# Design review: a nanobody against a Rhizobium hemerythrin-like protein

The target is a hemerythrin-like domain-containing protein from an unclassified Rhizobium.

Target sequence: MQAVRLIHAGKMALCAELEDIADRLPGNVDELACLSLAERLLPGLRHAHAYEENVLFPLYDQIASYDRASLSTDRLRTEHVADAFFADDITAMLFELGHAGRLRDPETFGFMLRGFFEGLRRHVAFEVEHVAAVIADRTVRSLT

Starting nanobody, numbered sequentially along the chain: EVQLVESGGGLVQAGGSLRLSCVASGITIKNTLLAWYRQPPGNERDWVATILLDIIVTADSVKGRFTVSRDNAKNTLYLQMNSLEPEDTATYYCWDDEEDIWGQGTLVTVSS

This is the structural model for those sequences.
Amino acid sequence: MQAVRLIHAGKMALCAELEDIADRLPGNVDELACLSLAERLLPGLRHAHAYEENVLFPLYDQIASYDRASLSTDRLRTEHVADAFFADDITAMLFELGHAGRLRDPETFGFMLRGFFEGLRRHVAFEVEHVAAVIADRTVRSLT
Amino acid sequence: EVQLVESGGGLVQAGGSLRLSCVASGITIKNTLLAWYRQPPGNERDWVATILLDIIVTADSVKGRFTVSRDNAKNTLYLQMNSLEPEDTATYYCWDDEEDIWGQGTLVTVSS
Repeated sequence: MQAVRLIHAGKMALCAELEDIADRLPGNVDELACLSLAERLLPGLRHAHAYEENVLFPLYDQIASYDRASLSTDRLRTEHVADAFFADDITAMLFELGHAGRLRDPETFGFMLRGFFEGLRRHVAFEVEHVAAVIADRTVRSLT
Repeated sequence: EVQLVESGGGLVQAGGSLRLSCVASGITIKNTLLAWYRQPPGNERDWVATILLDIIVTADSVKGRFTVSRDNAKNTLYLQMNSLEPEDTATYYCWDDEEDIWGQGTLVTVSS
């Protein structure tokens, strides 16, 4: 399951970059970091979501169907939609911050950033523990 | 040394069928996550299908037309392509997740 490990590591790296920006507010802005992240955040999430929704979740759903597991990936798909909308708002603010060097309300943006990256961390932890781990365990059991 | 070798590509008319093979050596494909990808001319690689155990998932663009199967005795992955369309023209690759290796690819050309 190397592809999903790389995707999850990528999401955690985005969280770390967002956290660094939040920790620097209001006055120690790295404008180039803001612009770079603004260009990569939503495309990076969409790439990860496409793999998860096209490959990972259908694999899990078929395994769960055989095992009568109660977890459905429908909730995770809903979280992807919400995260993409939230990432779009954050992207707009990152472009403003990177171009202007400041925001009118940096405290509110700091709260937005922390809400987003903490939510994304919890989402990744859930996928690791309850989706990726189930698929990996089934594969190991089949080899023995 | 781990290798994947695709074969079976060629020229086919629209509506036709073709079967691709991916022969693996240096690994046993029996319970590994394997996938087919394709790269249309001048474009990036697109995911086509994945197999893990007996579970097969396919891209919406080929669902119902392409089928994946595996022959463990021959250590070979297959892609059966039916009802081919010109948009299916691409170099087709097999990929192994565990070793992160690609085959050299096999070209499929679908003419109108």

All structures and outcomes here are computed predictions, and none has been tested by experiment.

Step 1. Binding to the target under L52->I is predicted to be impaired. In CDR2, L52 rests against target L59, whereas isoleucine meets target T139 instead, and binder I55 also loses L59. New contacts from binder L33 to target M1 and from binder D54 to target R138 do not compensate. Moving the side chain's branch toward the backbone probably spoils the fit around L59.

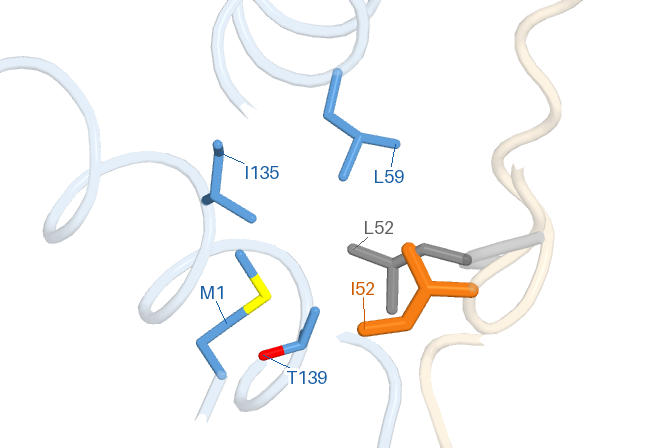
L52->I beside target M1, L59, I135 and T139, with the old side chain gray, the new one orange and target residues blue. Each close-up shows one of several predicted models, with close polar atoms joined by dashes; the text goes by what most predictions agree on, which may be fewer bonds.

Step 2. With N31->Y + L52->K + L53->V, the nanobody is expected to bind far worse. In the parent, these positions touch target L143, L59 and S142 respectively, but the variant cannot be placed reliably. Putting a charged lysine against hydrophobic L59 is a plausible cause, though the three effects cannot be separated.

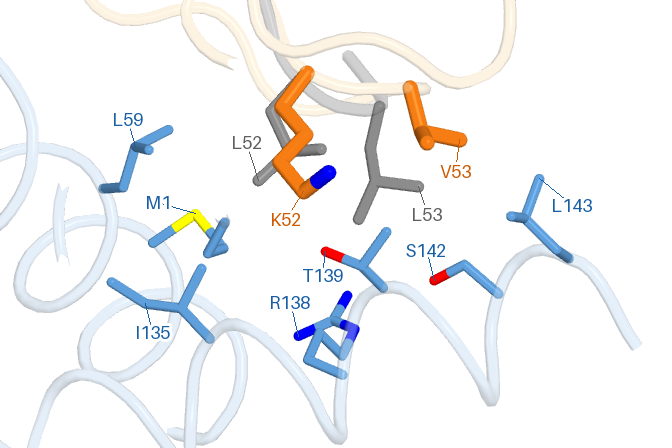
L52->K + L53->V near target L59, T139, S142 and L143.

Step 3. For T50->I + I55->V + D100->R, the predicted call is sharply reduced binding. The parent's CDR2 sets T50 against target V55 and I55 against target L59, Q62 and I63, while D100 in CDR3 has no stable partner. No dependable complex emerges, so contacts cannot show whether the reshaped CDR2 or the reversed charge is responsible.

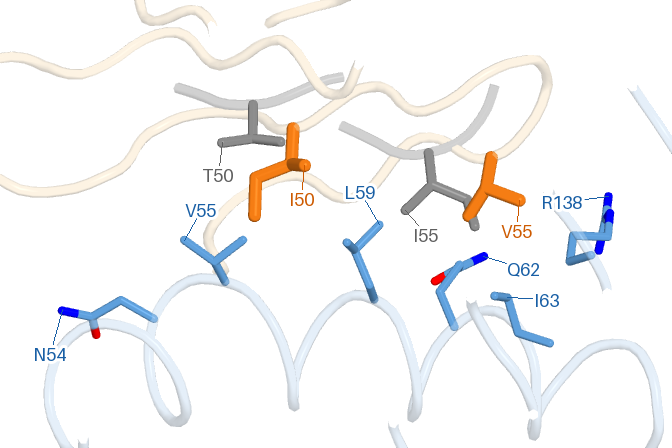
T50->I + I55->V near target V55, L59, Q62 and I63.

Step 4. According to the prediction, L33->F + L52->F + D97->S binds far worse than the parent, with no trustworthy placement. In CDR3, D97 hydrogen-bonds to the backbone of target M1, Q2 and A3. A carboxylate suits the exposed amides at the start of a helix, and short, neutral serine probably cannot replace it. The two phenylalanines may also crowd target L59, which binder L33 grazes and L52 already covers.

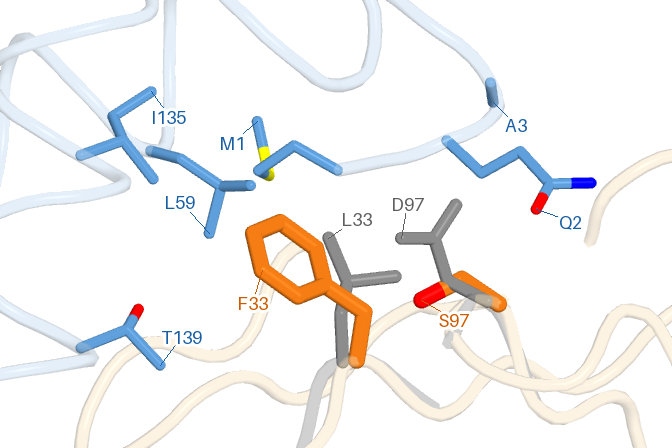
L33->F + D97->S, laid onto the parent's pose, near target M1, Q2, A3 and L59.

Step 5. Modelled binding under N31->Y + I55->L + V57->T is improved. In CDR1, Y31 keeps the contact with target L143. Binder L55 retains target L59, Q62 and I63 and adds R138, while T57 holds target P58 and adds L59. Fuller packing around L59 may explain the gain, although no single mutation can take the credit. This variant becomes the parent.

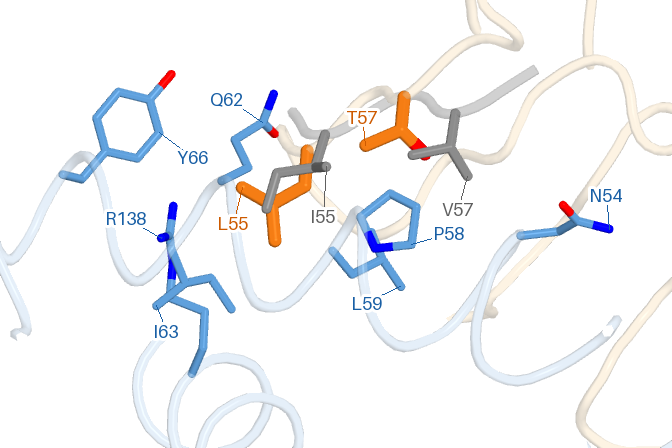
I55->L + V57->T near target P58, L59, Q62, I63 and R138.

Step 6. The Y31->F + L55->Q + I56->R variant is expected to bind worse. Binder F31 still touches target L143, and R56 keeps the backbone hydrogen bond to target Q62. The visible loss is at binder position 55, where glutamine retains target Q62 and I63 but gives up L59 and R138. A polar amide likely suits this largely nonpolar patch less well than leucine.

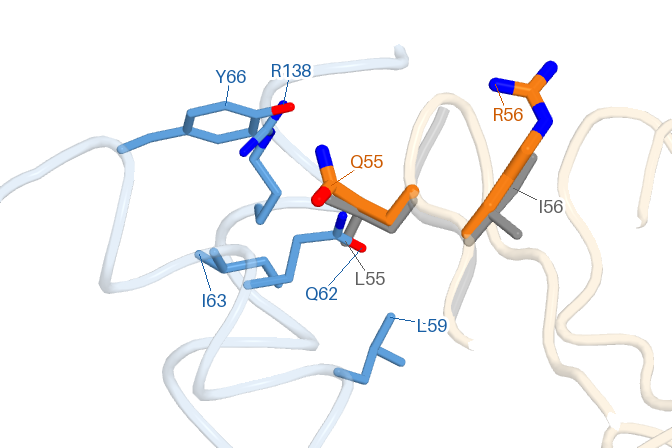
L55->Q + I56->R near target L59, Q62, I63 and R138.

Step 7. For L55->W, the prediction is a large drop in binding. Tryptophan keeps all of leucine's partners and reaches target Y66 as well. However, binder T50 and T57 both lose target L59, and D97 loses its hydrogen bond to target M1. The bulky ring seems to win its extra contact by shifting the rest of the nanobody.

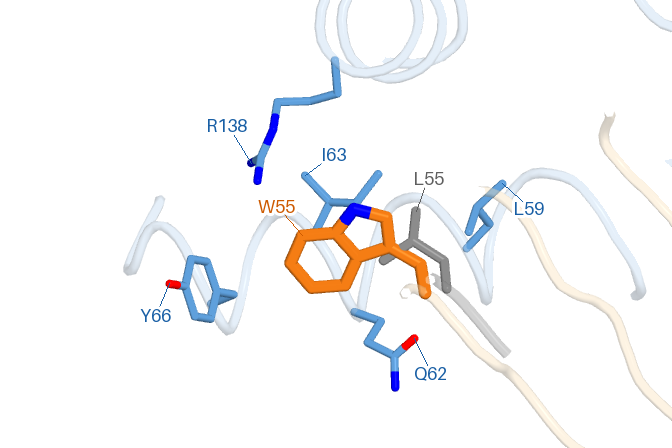
L55->W among target L59, Q62, I63, Y66 and R138.

Step 8. As computed, L52->Q binds worse than the parent. Leucine's packing against target L59 gives way to glancing contacts with target M1, L59, I135 and T139, and binder D97 again loses its bond to M1. Together with the isoleucine result, this suggests that the site needs both leucine's hydrophobicity and its shape.

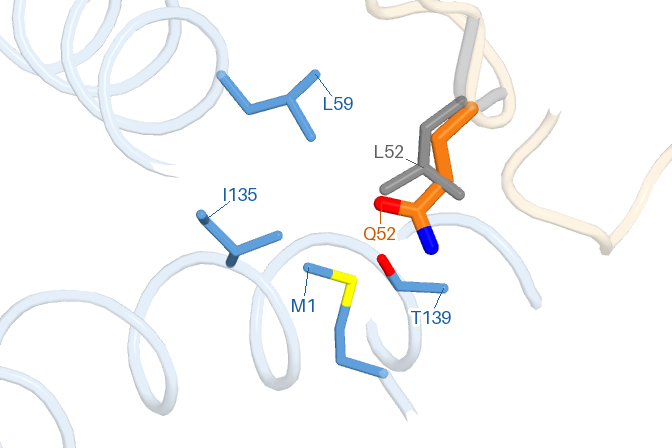
L52->Q among target M1, L59, I135 and T139.

Step 9. Binding under I56->R is predicted to improve. This CDR2 position makes the same backbone hydrogen bond to target Q62 before and after, so the contacts do not explain the gain. Arginine may simply suit a solvent-facing position better. The result suggests that it was not the liability in step 6, and R56 is carried forward.

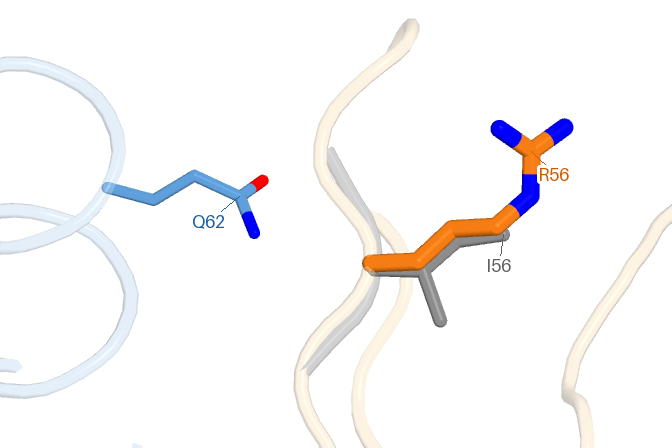
I56->R beside target Q62.

Step 10. With T50->S, the nanobody is expected to bind worse. In the current parent, T50 lies against target L59, whereas serine only brushes target V55. Binder D97 also loses its bond to target M1 and its packing against Q2, although binder L33 picks up M1. Threonine's methyl group probably fills a small space that helps seat the interface.

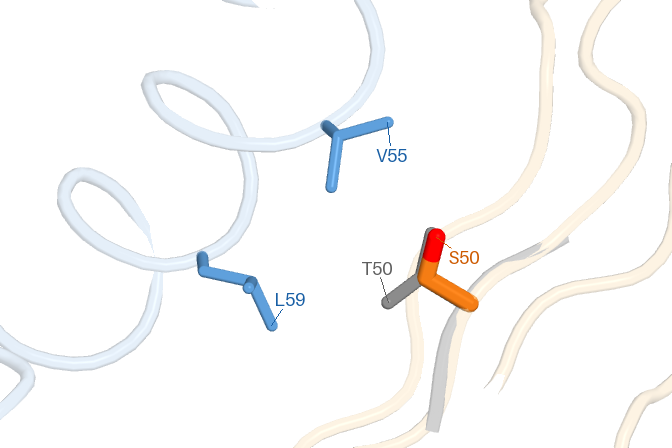
T50->S beside target V55 and L59.

Step 11. The predicted call on L33->F + L55->N + R56->Q is much weaker binding, and no convincing complex forms. In the parent, L33 in CDR1 touches target V55 and L59, binder L55 covers target L59, Q62, I63 and Y66, and R56 has its backbone bond to Q62. Polar asparagine could forfeit much of that packing, and phenylalanine could crowd it, but neither is tested alone.

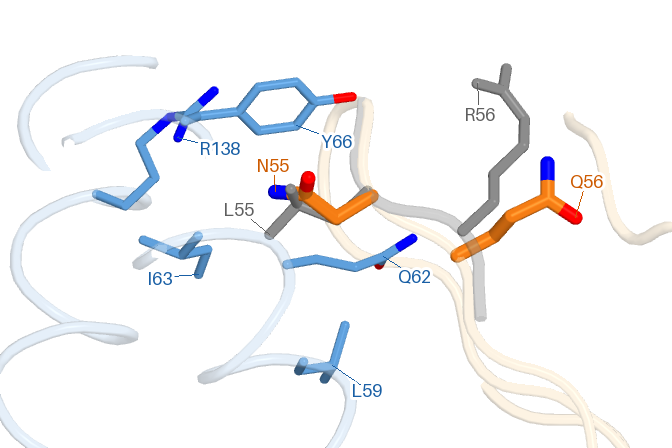
L55->N + R56->Q near target L59, Q62, I63 and Y66.

Step 12. According to the prediction, L33->F + L52->I + L55->S binds far worse than the parent. All three leucines touch target L59, and without them the nanobody's position is uncertain. Isoleucine at 52 is already unfavorable alone, and adding a larger ring and a small polar serine plausibly disrupts the cluster further.

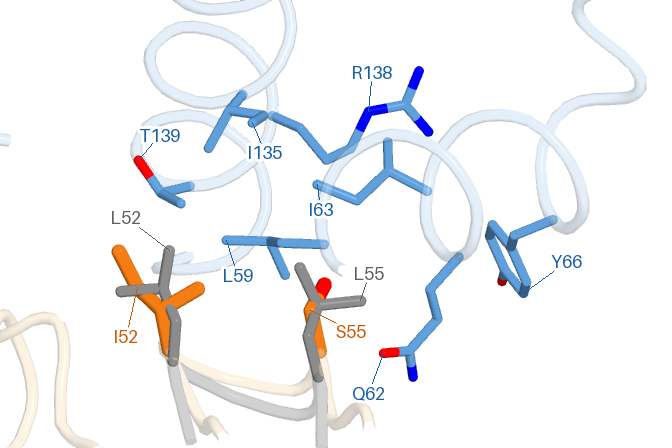
L52->I + L55->S near target L59, Q62, I63 and I135.

Step 13. Computed binding under L52->W + D54->Y + D97->T is severely impaired. The parent uses these residues to pack against target L59, form a salt bridge with target R138 and hydrogen-bond to the target's first three residues. The variant has no reliable placement, so the damage could come from the added bulk, the loss of two carboxylates, or both.

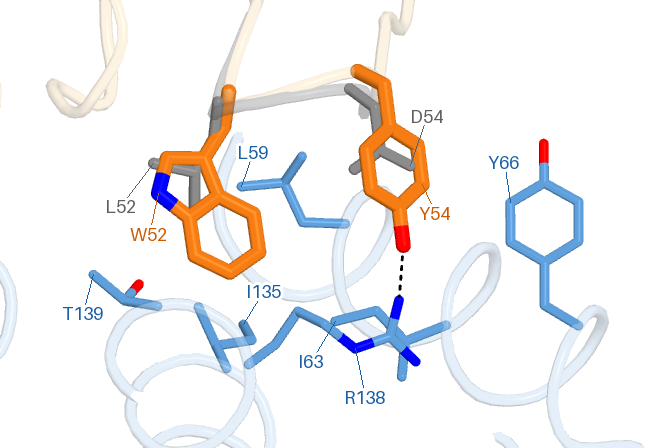
L52->W + D54->Y near target L59, I135, R138 and T139.

Step 14. The L52->F + L53->D + D97->E variant is expected to bind worse, despite several new contacts. Binder F52 keeps target L59 and adds I135. Binder D53 trades packing against target T139 and S142 for a salt bridge to R138 and a hydrogen bond to S142, and binder L55 also reaches R138. Of D97's three bonds to the target backbone, E97 keeps only the one to A3, though neighboring E98 picks up M1. Glutamate may be too long for this site, but the other mutations could share the blame.

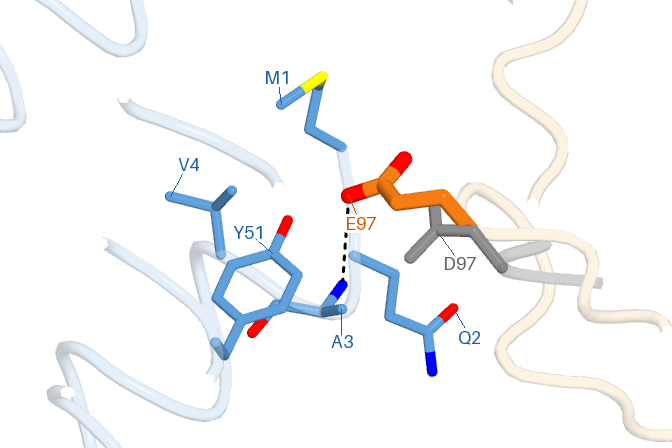
D97->E beside target M1, Q2, A3, V4 and Y51.

Step 15. For K30->A + L53->V + D100->Q, the predicted call is enhanced binding. Position 30 in CDR1 has no lasting target contact either way, and V53 keeps leucine's contacts with target T139 and S142. The clearest change is in CDR3, where Q100 lies against target Q2, A3 and L6, while D100 had no stable partner. A longer, neutral side chain may settle more easily on this helix, although its effect is not isolated. All three mutations are carried forward.

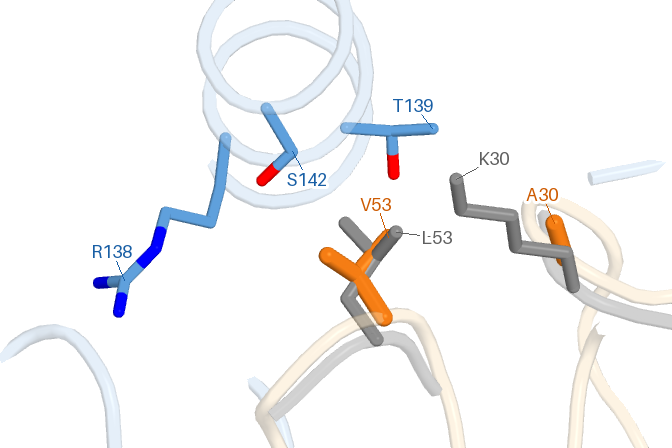
K30->A + L53->V with target R138, T139 and S142.

Step 16. As modelled, Y31->F binds about as well as the parent, which is retained. Either ring rests on target L143, so the hydroxyl appears dispensable. With I56->R favorable alone, this leaves L55->Q as the likely cause of the loss in step 6.

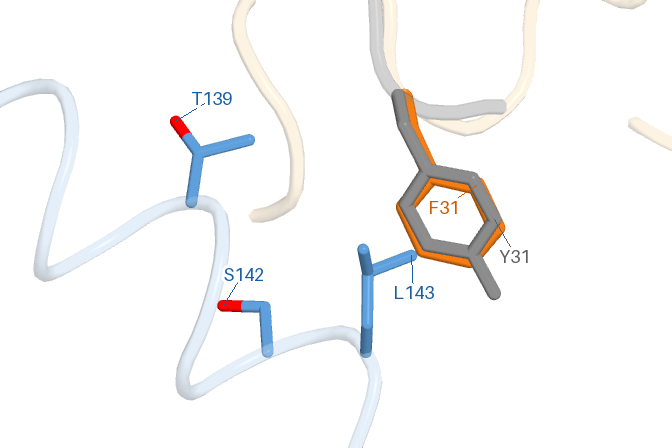
Y31->F beside target T139, S142 and L143.

The best design comes from step 15 and is predicted to bind far better than the starting nanobody, with a confidently modelled interface. It carries K30->A + N31->Y + L53->V + I55->L + I56->R + V57->T + D100->Q.

Final sequence: EVQLVESGGGLVQAGGSLRLSCVASGITIAYTLLAWYRQPPGNERDWVATILVDLRTTADSVKGRFTVSRDNAKNTLYLQMNSLEPEDTATYYCWDDEEQIWGQGTLVTVSS

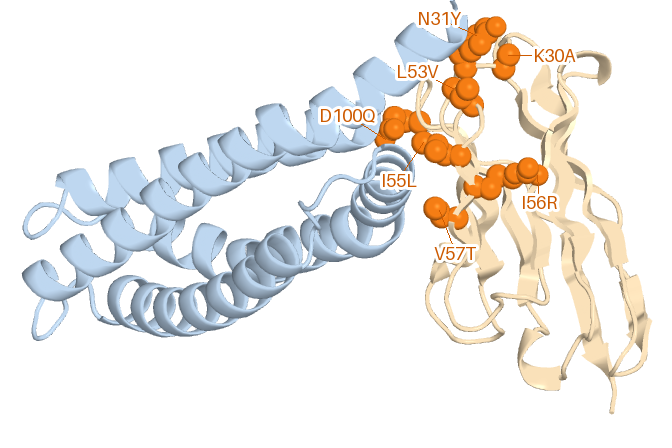
The final complex, with the target pale blue, the binder pale orange and side chains that differ from the start as orange spheres.

The predictions favor a binder that fits closely around target L59 with medium-sized side chains: leucine at 52 and 55 and threonine at 50, supported by T57. Beside them, binder L33 and framework W47 cover target V55. A second anchor lies at the target's N-terminus, where the favored design uses aspartate at 97 to bond to the backbone, with W95 and Q100 packing alongside. Around the edge, it has an aromatic ring at 31 against target L143, valine at 53 against target T139 and S142, aspartate at 54 paired with target R138, and arginine at 56.

The predictions argue against isoleucine or glutamine at binder position 52, serine at 50, and tryptophan or, probably, polar residues at 55. Replacing D97 or putting phenylalanine at 33 also looks risky, though that evidence comes only from combined mutations. Extra contacts tend not to help when they come at the expense of the packing around target L59 or much of the hold on the target's N-terminus.